# Fitting an antibody to the loops of a cupin

How does a binder grip a surface made mostly of loops, where charged side chains, aromatic rings and exposed backbone lie side by side? Each needs a different kind of partner, and any polar group that gives up water needs something in return. That is the problem posed by this bacterial ChrR-like cupin domain-containing protein.

Target sequence: MKEGWFVGDFEPTAYRTPAAEVCFKHHAKGEAWATHYHAMATEINLVVRGTMRANGQEFREGDIFVVDPGEVIAPEFLSDCELVVVKVPSLPGDKYPA

Starting antibody Fv: VH: QVQLVESGPGLVQPSQSLSITCTVSGFELAKAIIHWVRQSPGKGLEWLGVIYVGGYIEYNAAFISRLSITKDNSKSQVFFKMNSLQPNDTAVYYCDRVGLGPVRDVYWGQGTLVTVSA VL: DVLMTQSPLSLPVSLGDQASISCRSSQTVEDEDGVSFLEWYLQKPGQSPKLLIYKASLHTYGVPDRFSGSGSGTDFTLKISRVEAEDLGVYYCFQLLHLPFTFGGGTKLEIK

Folding the sequences together gives this model.
Amino acid sequence: MKEGWFVGDFEPTAYRTPAAEVCFKHHAKGEAWATHYHAMATEINLVVRGTMRANGQEFREGDIFVVDPGEVIAPEFLSDCELVVVKVPSLPGDKYPA
Amino acid sequence: QVQLVESGPGLVQPSQSLSITCTVSGFELAKAIIHWVRQSPGKGLEWLGVIYVGGYIEYNAAFISRLSITKDNSKSQVFFKMNSLQPNDTAVYYCDRVGLGPVRDVYWGQGTLVTVSA
Amino acid sequence: DVLMTQSPLSLPVSLGDQASISCRSSQTVEDEDGVSFLEWYLQKPGQSPKLLIYKASLHTYGVPDRFSGSGSGTDFTLKISRVEAEDLGVYYCFQLLHLPFTFGGGTKLEIK
């Protein structure tokens, strides 16, 4: 598996499908990321560990939040975080700077 | 047709505040990202800040203590206010619009010259 | 702040020549997913900048095929295969991965 992505319409992958892409991501506390959006895919985030904020709203272990196509996301990691990210459908390159 | 028009005071006295209104048409402001950028001979292009679709704002840290960006979606207007202007704040100030489609689409206004007298 | 360094500062050409403009960043502008948050703008005299290239290599609407962007990480290039009069002006690279977002100093494309 590369870069934490293990399902999707790309190579290498554990399972290739255009239906979804799935990754497991690690983020350090205070890690700064540019705000971005997806034009076509719905992004579903499960916080596996830690506490984070997105667009002023706080999420912690066990929380799930959904980012619709065209929604701008500005993540802040209040602790070290581990996330499972699901995007539906799998559209590599469907990530845009805000 | 996408259009952005910056309207500002032209001339500002030192230590005074600058207010610029960006009036937009041809798109829904509520579904757009608006950036503010200025251009001066000495510093070139400088990114100042952005207001996102839901009203969340990011500022250039060098300006955050004196800069405020707000908007009124119902009026199709974005408001830029900067305090404590000095002569080196003389520049052309722009707003630009970023659409949220699968092809990046960025339209800049014509800009408004702001001169801070010495 | 991420420093964006362009070269050359001035690029004199004849119409029909190939042109090549370099942009280097002091930090990677490629995110964890391999997406380059790097754009190219053209500003003609008396006009606002206009977007040409995003994600280092993709064209926005209306950009002719003679423009091509390439590069990754910290090193990026804009090429014009056959310069036309409408291509003259100042080219800027712009990164929008790291706050504050920053522009390069510009490369002026002008007639010899």

Every structure here is a prediction, and every binding outcome is inferred from those structures rather than measured. HC and LC mark the antibody's heavy and light chains, each numbered sequentially; residues without either label belong to the target. Each variant is built on the best design so far, the incumbent, and compared with it.

## Around the heavy-chain loops

Q: In CDR-H2, HC Y52 hydrogen-bonds to T35 and rests against T35, V72 and A98, while HC Y56 touches A74. What follows from HC Y52->P with HC Y56->S?

A: Predicted binding is essentially unchanged, and the starting design stays. The proline reaches only V72, and the serine has no lasting contact. HC I33 gains packing on Y37 and HC P102 on M40, which may offset the losses.

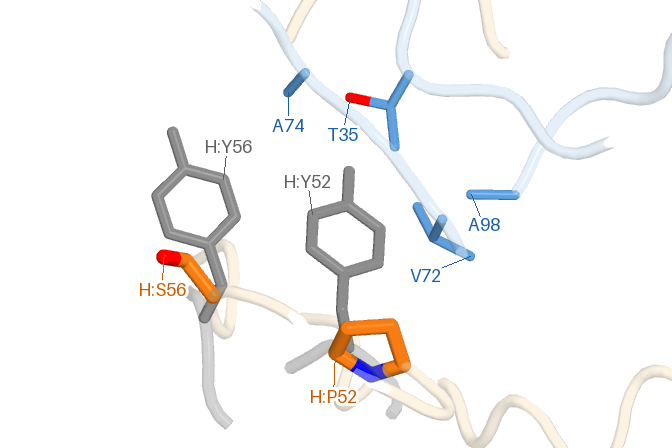
HC Y52->P and HC Y56->S beside T35, V72, A74 and A98, with old side chains gray, new ones orange and target residues blue. Dashes in these pictures mark polar contacts in a single prediction; a bond that most other predictions lack is treated as absent in the text.

Q: HC L100, in CDR-H3, lies against Y37 and G70. How does HC L100->V compare?

A: The two are about level by the score, so leucine remains. Valine keeps the same partners, suggesting that either aliphatic side chain covers this patch.

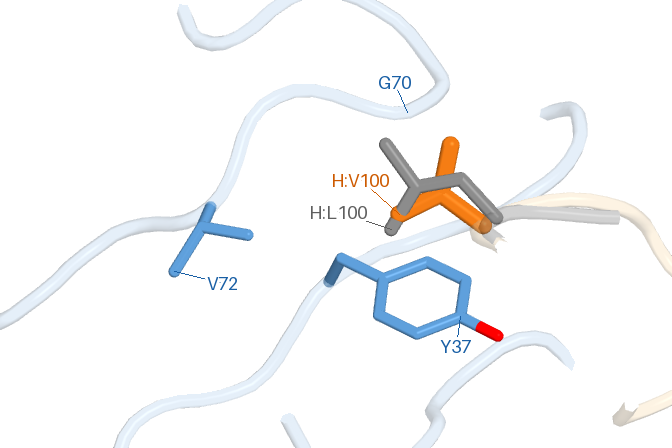
HC L100->V with Y37, G70 and V72.

Q: HC Y52 still meets T35, V72 and A98. In CDR-L1, LC E32 touches W33 and forms a salt bridge with K25, but sits near the like-charged E31. What about HC Y52->R with LC E32->G?

A: Predicted affinity increases, and this variant becomes the incumbent. The arginine packs against T35 and A98 and hydrogen-bonds to the A98 backbone, which HC H35 and HC R104 release. Glycine gives up the salt bridge but removes the repulsion, while LC D33 settles against W33 and LC V35 against K95. Either edit, or both, could be responsible.

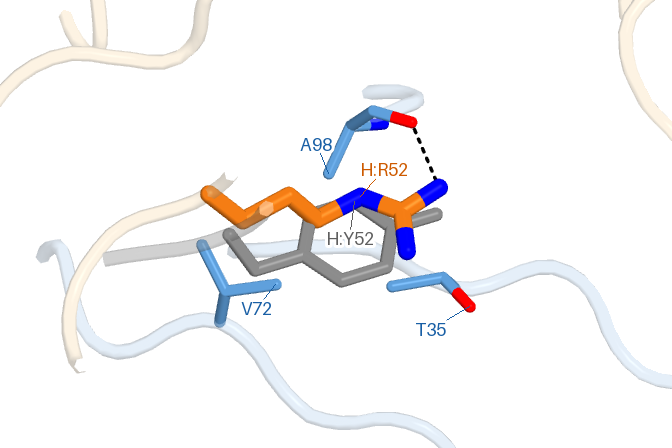
HC Y52->R with T35, V72 and A98.

Q: HC V103, in CDR-H3, only grazes Y96. What does HC V103->G do?

A: It is predicted to improve binding and is carried forward. The glycine backbone takes over a hydrogen bond to Y96 from HC P102. Farther away, the LC G32 backbone bonds to K25, and LC L97 reaches A32. Glycine probably allows a loop shape that branched valine resists.

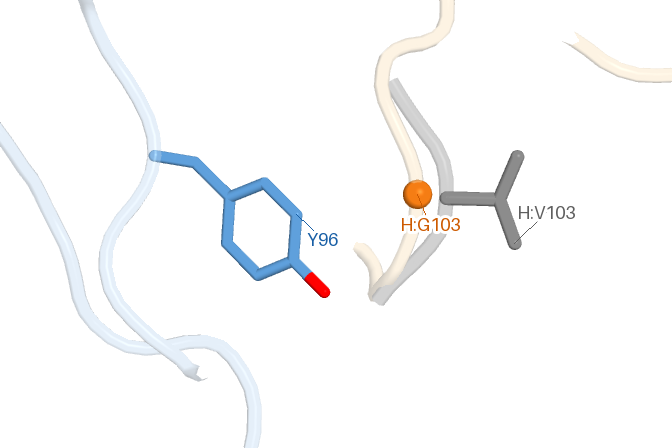
HC V103->G beside Y96.

Q: HC R52 packs on T35 and A98 and bonds to the A98 backbone; HC E58 hardly reaches T35. How do HC R52->K and HC E58->Y fare together?

A: Predicted binding is greatly reduced. The lysine touches only V72, and the tyrosine finds A74. Positive charge alone may not replace arginine's flat, hydrogen-bonding guanidinium, though the tyrosine could also be at fault.

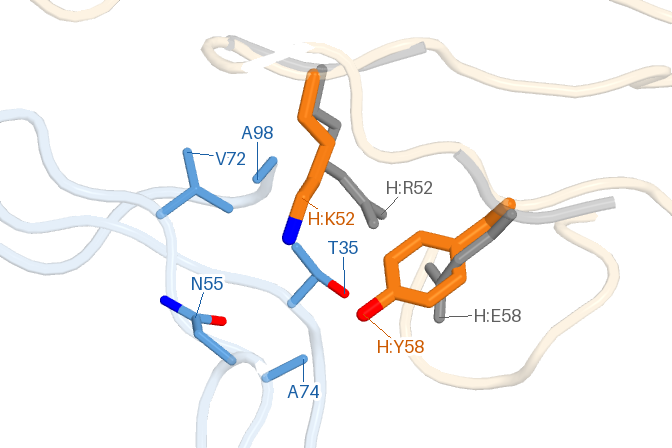
HC R52->K and HC E58->Y with T35, N55, V72, A74 and A98.

Q: HC G103 bonds to Y96 through its backbone, and HC R104 lies against P97 and bonds to its backbone. What happens with HC G103->S and HC R104->H?

A: The variant is far inferior by the score. Serine makes no steady contact, and the Y96 bond returns to HC P102. Histidine bonds to Y37 and touches Y96 and P97, but the P97 backbone bond disappears, as does that from HC R52 to A98. The pair likely loosens the hold on the target's tail.

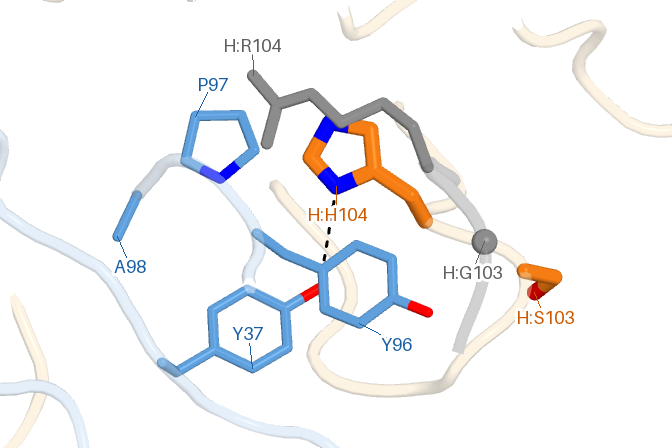
HC G103->S and HC R104->H with Y37, Y96, P97 and A98.

## Around the lysines and W33

Q: LC E30, in CDR-L1, has no lasting contact with the target. Does LC E30->V matter?

A: Predicted binding barely moves, and the incumbent stands. Valine makes no steady contact either, so this position probably contributes little.

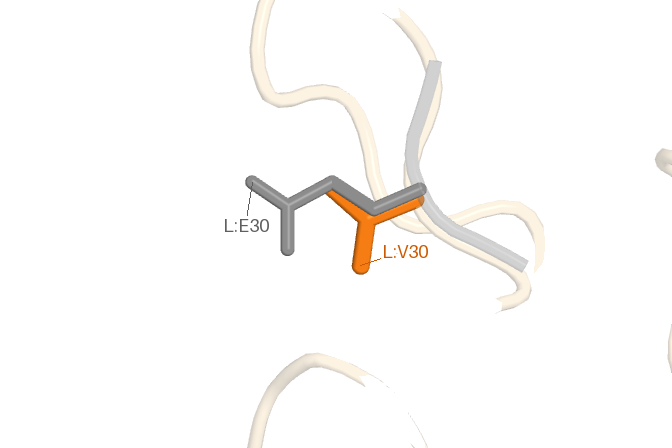
LC E30->V, with no target residue close enough to draw.

Q: The LC G32 backbone bonds to K25. LC D33 pairs with K25 and K95, hydrogen-bonds to W5 and touches W33. What comes of LC G32->A with LC D33->E?

A: Predicted affinity decreases sharply. Glutamate keeps the salt bridges but loses W5, and alanine loses the backbone bond to K25. Each edit adds just one carbon, so the loop seems to depend on geometry as well as charge.

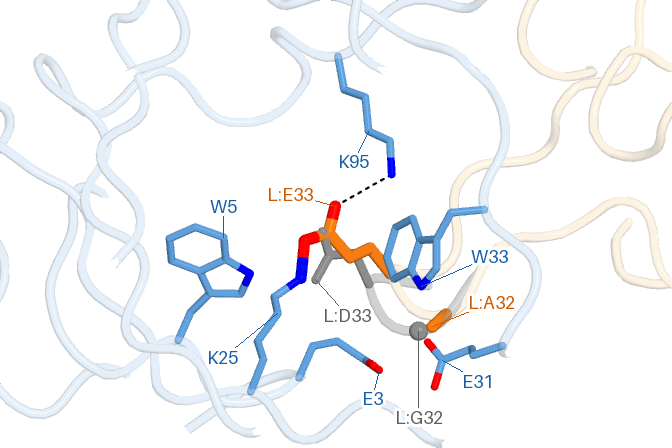
LC G32->A and LC D33->E with E3, W5, K25, E31, W33 and K95.

Q: HC R104 holds P97, while LC L97, in CDR-L3, covers A32, W33 and A34. What is the effect of HC R104->Y with LC L97->R?

A: The pair is predicted to impair binding severely. Tyrosine packs against Y96 and P97 without bonding to the P97 backbone, and arginine trades the leucine's packing for a bond to the A32 backbone. HC G103 and LC G32 also lose their backbone bonds. The damage cannot be assigned to one edit.

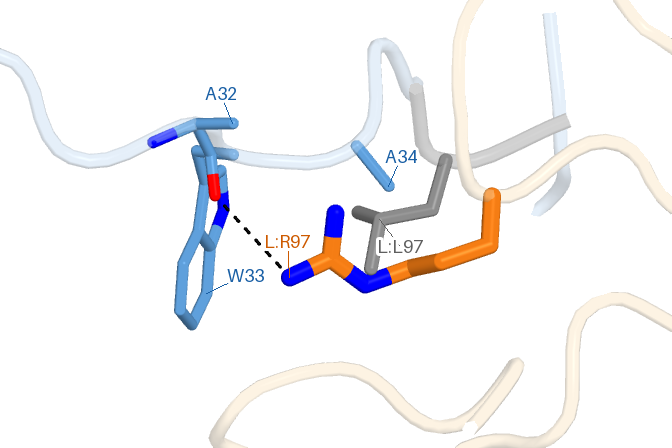
LC L97->R with A32, W33 and A34.

Q: LC D31 touches W33 and forms a salt bridge with K95. Where does LC D31->R leave the design?

A: Predicted binding is drastically reduced. The complex can no longer be modelled with confidence, so no new contacts can be described. The likely cause is a positive charge facing K95 where a negative one had paired with it.

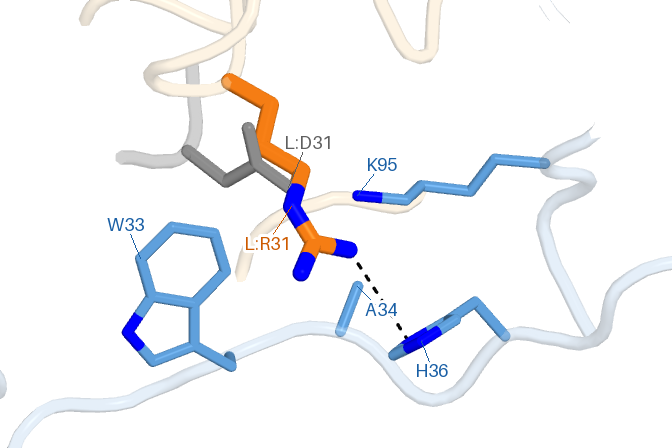
LC D31->R with W33, A34, H36 and K95.

Q: HC G101 and LC G32 use their backbones to bond to Y37 and K25, respectively. How do HC G101->N and LC G32->S compare?

A: By the score, this variant is much inferior. Both bonds survive, serine adds packing on W33, and only the contact of LC V35 with K95 is lost. These contacts do not explain the drop, although backbone strain at either former glycine is possible.

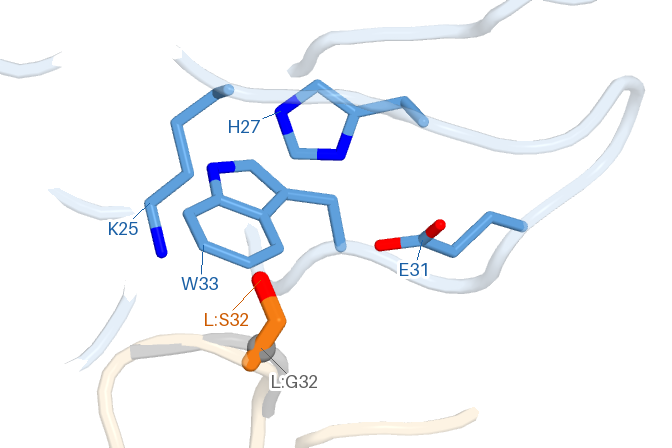
LC G32->S with K25, H27, E31 and W33.

## Along the light-chain side of the interface

Q: LC L97 spans A32, W33 and A34. What changes with its isomer, in LC L97->I?

A: Predicted affinity holds roughly steady, and leucine is retained. Isoleucine touches only A34, so the full reach of leucine appears dispensable.

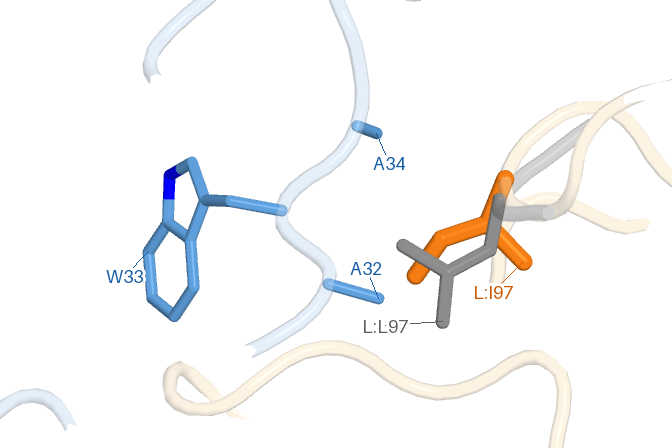
LC L97->I with A32, W33 and A34.

Q: LC G32 offers only its backbone bond to K25. What does LC G32->R bring?

A: Predicted binding is reduced. Arginine forms salt bridges with E3 and E31, bonds to H27 and the H26 backbone, and lies against W33. However, it puts positive charge near K25, and LC D31 and LC D33 lose their packing on W33. The new contacts apparently cost more than they return.

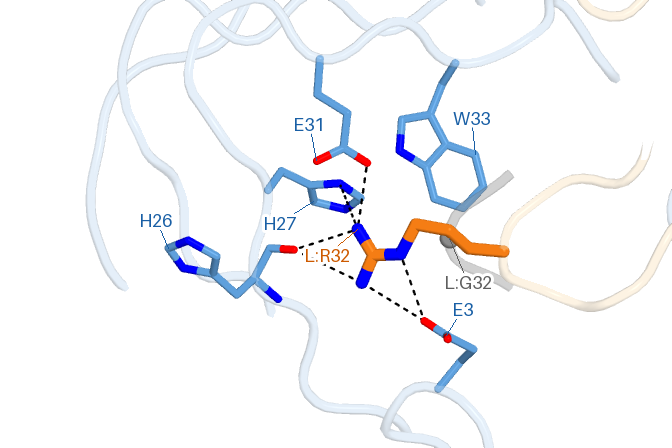
LC G32->R with E3, H26, H27, E31 and W33.

Q: LC F101, in CDR-L3, makes no steady contact with the target. What about LC F101->Y?

A: The variant is superior by the score and becomes the incumbent. Tyrosine only brushes T35 and A98. Its hydroxyl may suit this polar edge, but such faint contacts leave the gain largely unexplained.

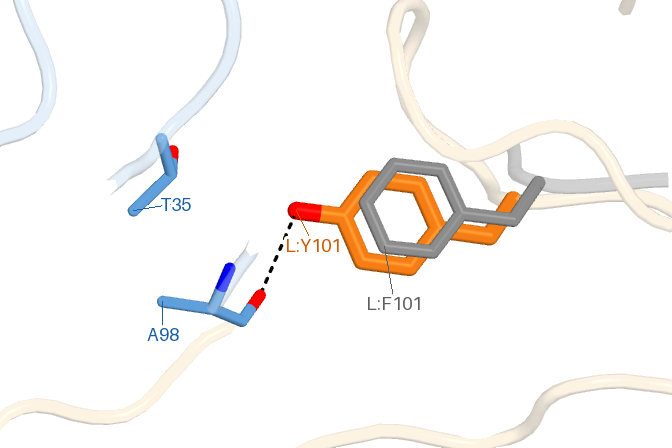
LC F101->Y near T35 and A98.

Q: LC D31 meets W33 and K95, and the framework residue LC Y54 rests against Y96. What results from LC D31->K with LC Y54->W?

A: Predicted affinity decreases steeply, and no reliable pose emerges. Charge reversal opposite K95 is the likely culprit, since arginine there was disruptive by itself. The tryptophan's own effect is unknown.

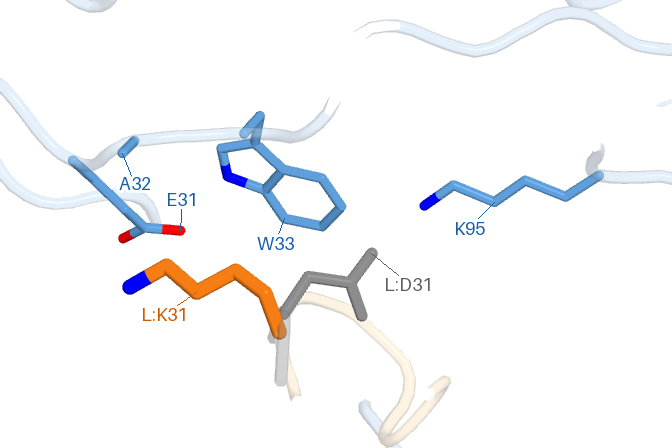
LC D31->K with E31, A32, W33 and K95.

## The whole interface

The best design carries HC Y52->R, HC V103->G, LC E32->G and LC F101->Y. It is far superior to the start by the score, and its interface is predicted with confidence.

Final sequence: VH: QVQLVESGPGLVQPSQSLSITCTVSGFELAKAIIHWVRQSPGKGLEWLGVIRVGGYIEYNAAFISRLSITKDNSKSQVFFKMNSLQPNDTAVYYCDRVGLGPGRDVYWGQGTLVTVSA VL: DVLMTQSPLSLPVSLGDQASISCRSSQTVEDGDGVSFLEWYLQKPGQSPKLLIYKASLHTYGVPDRFSGSGSGTDFTLKISRVEAEDLGVYYCFQLLHLPYTFGGGTKLEIK

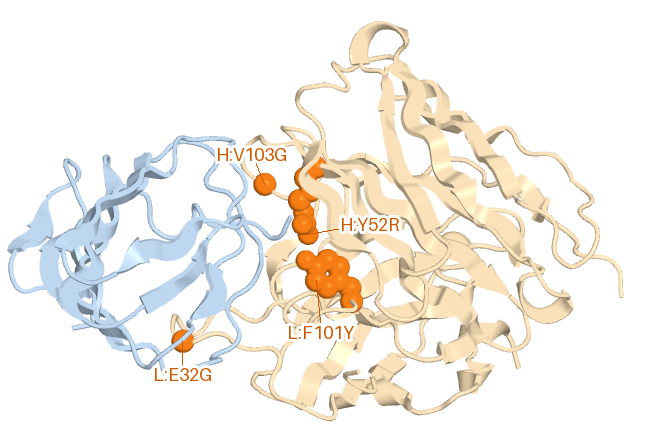
The final complex, with the target pale blue, the binder pale orange and side chains that differ from the start as orange spheres.

The predictions favor acidic residues facing the target's lysines: aspartate at LC 31 for K95, and at LC 33 for K25, K95 and W5. Between them they favor glycine at LC 32, where every side chain tried belongs to a design with weaker predicted binding.

They also favor hydrogen bonds to the target's tail, from arginines at HC 52 and HC 104 to the A98 and P97 backbones, and from glycine at HC 103 to Y96. The HC G99 and HC G101 backbones hold Y37. Aliphatic side chains suit HC 100 and LC 97, with some freedom of shape, and tyrosine is preferred to phenylalanine at LC 101.

The clearest thing to avoid is positive charge at LC 31. Replacing the interface glycines or arginines also looks risky, though most of that evidence comes from paired edits.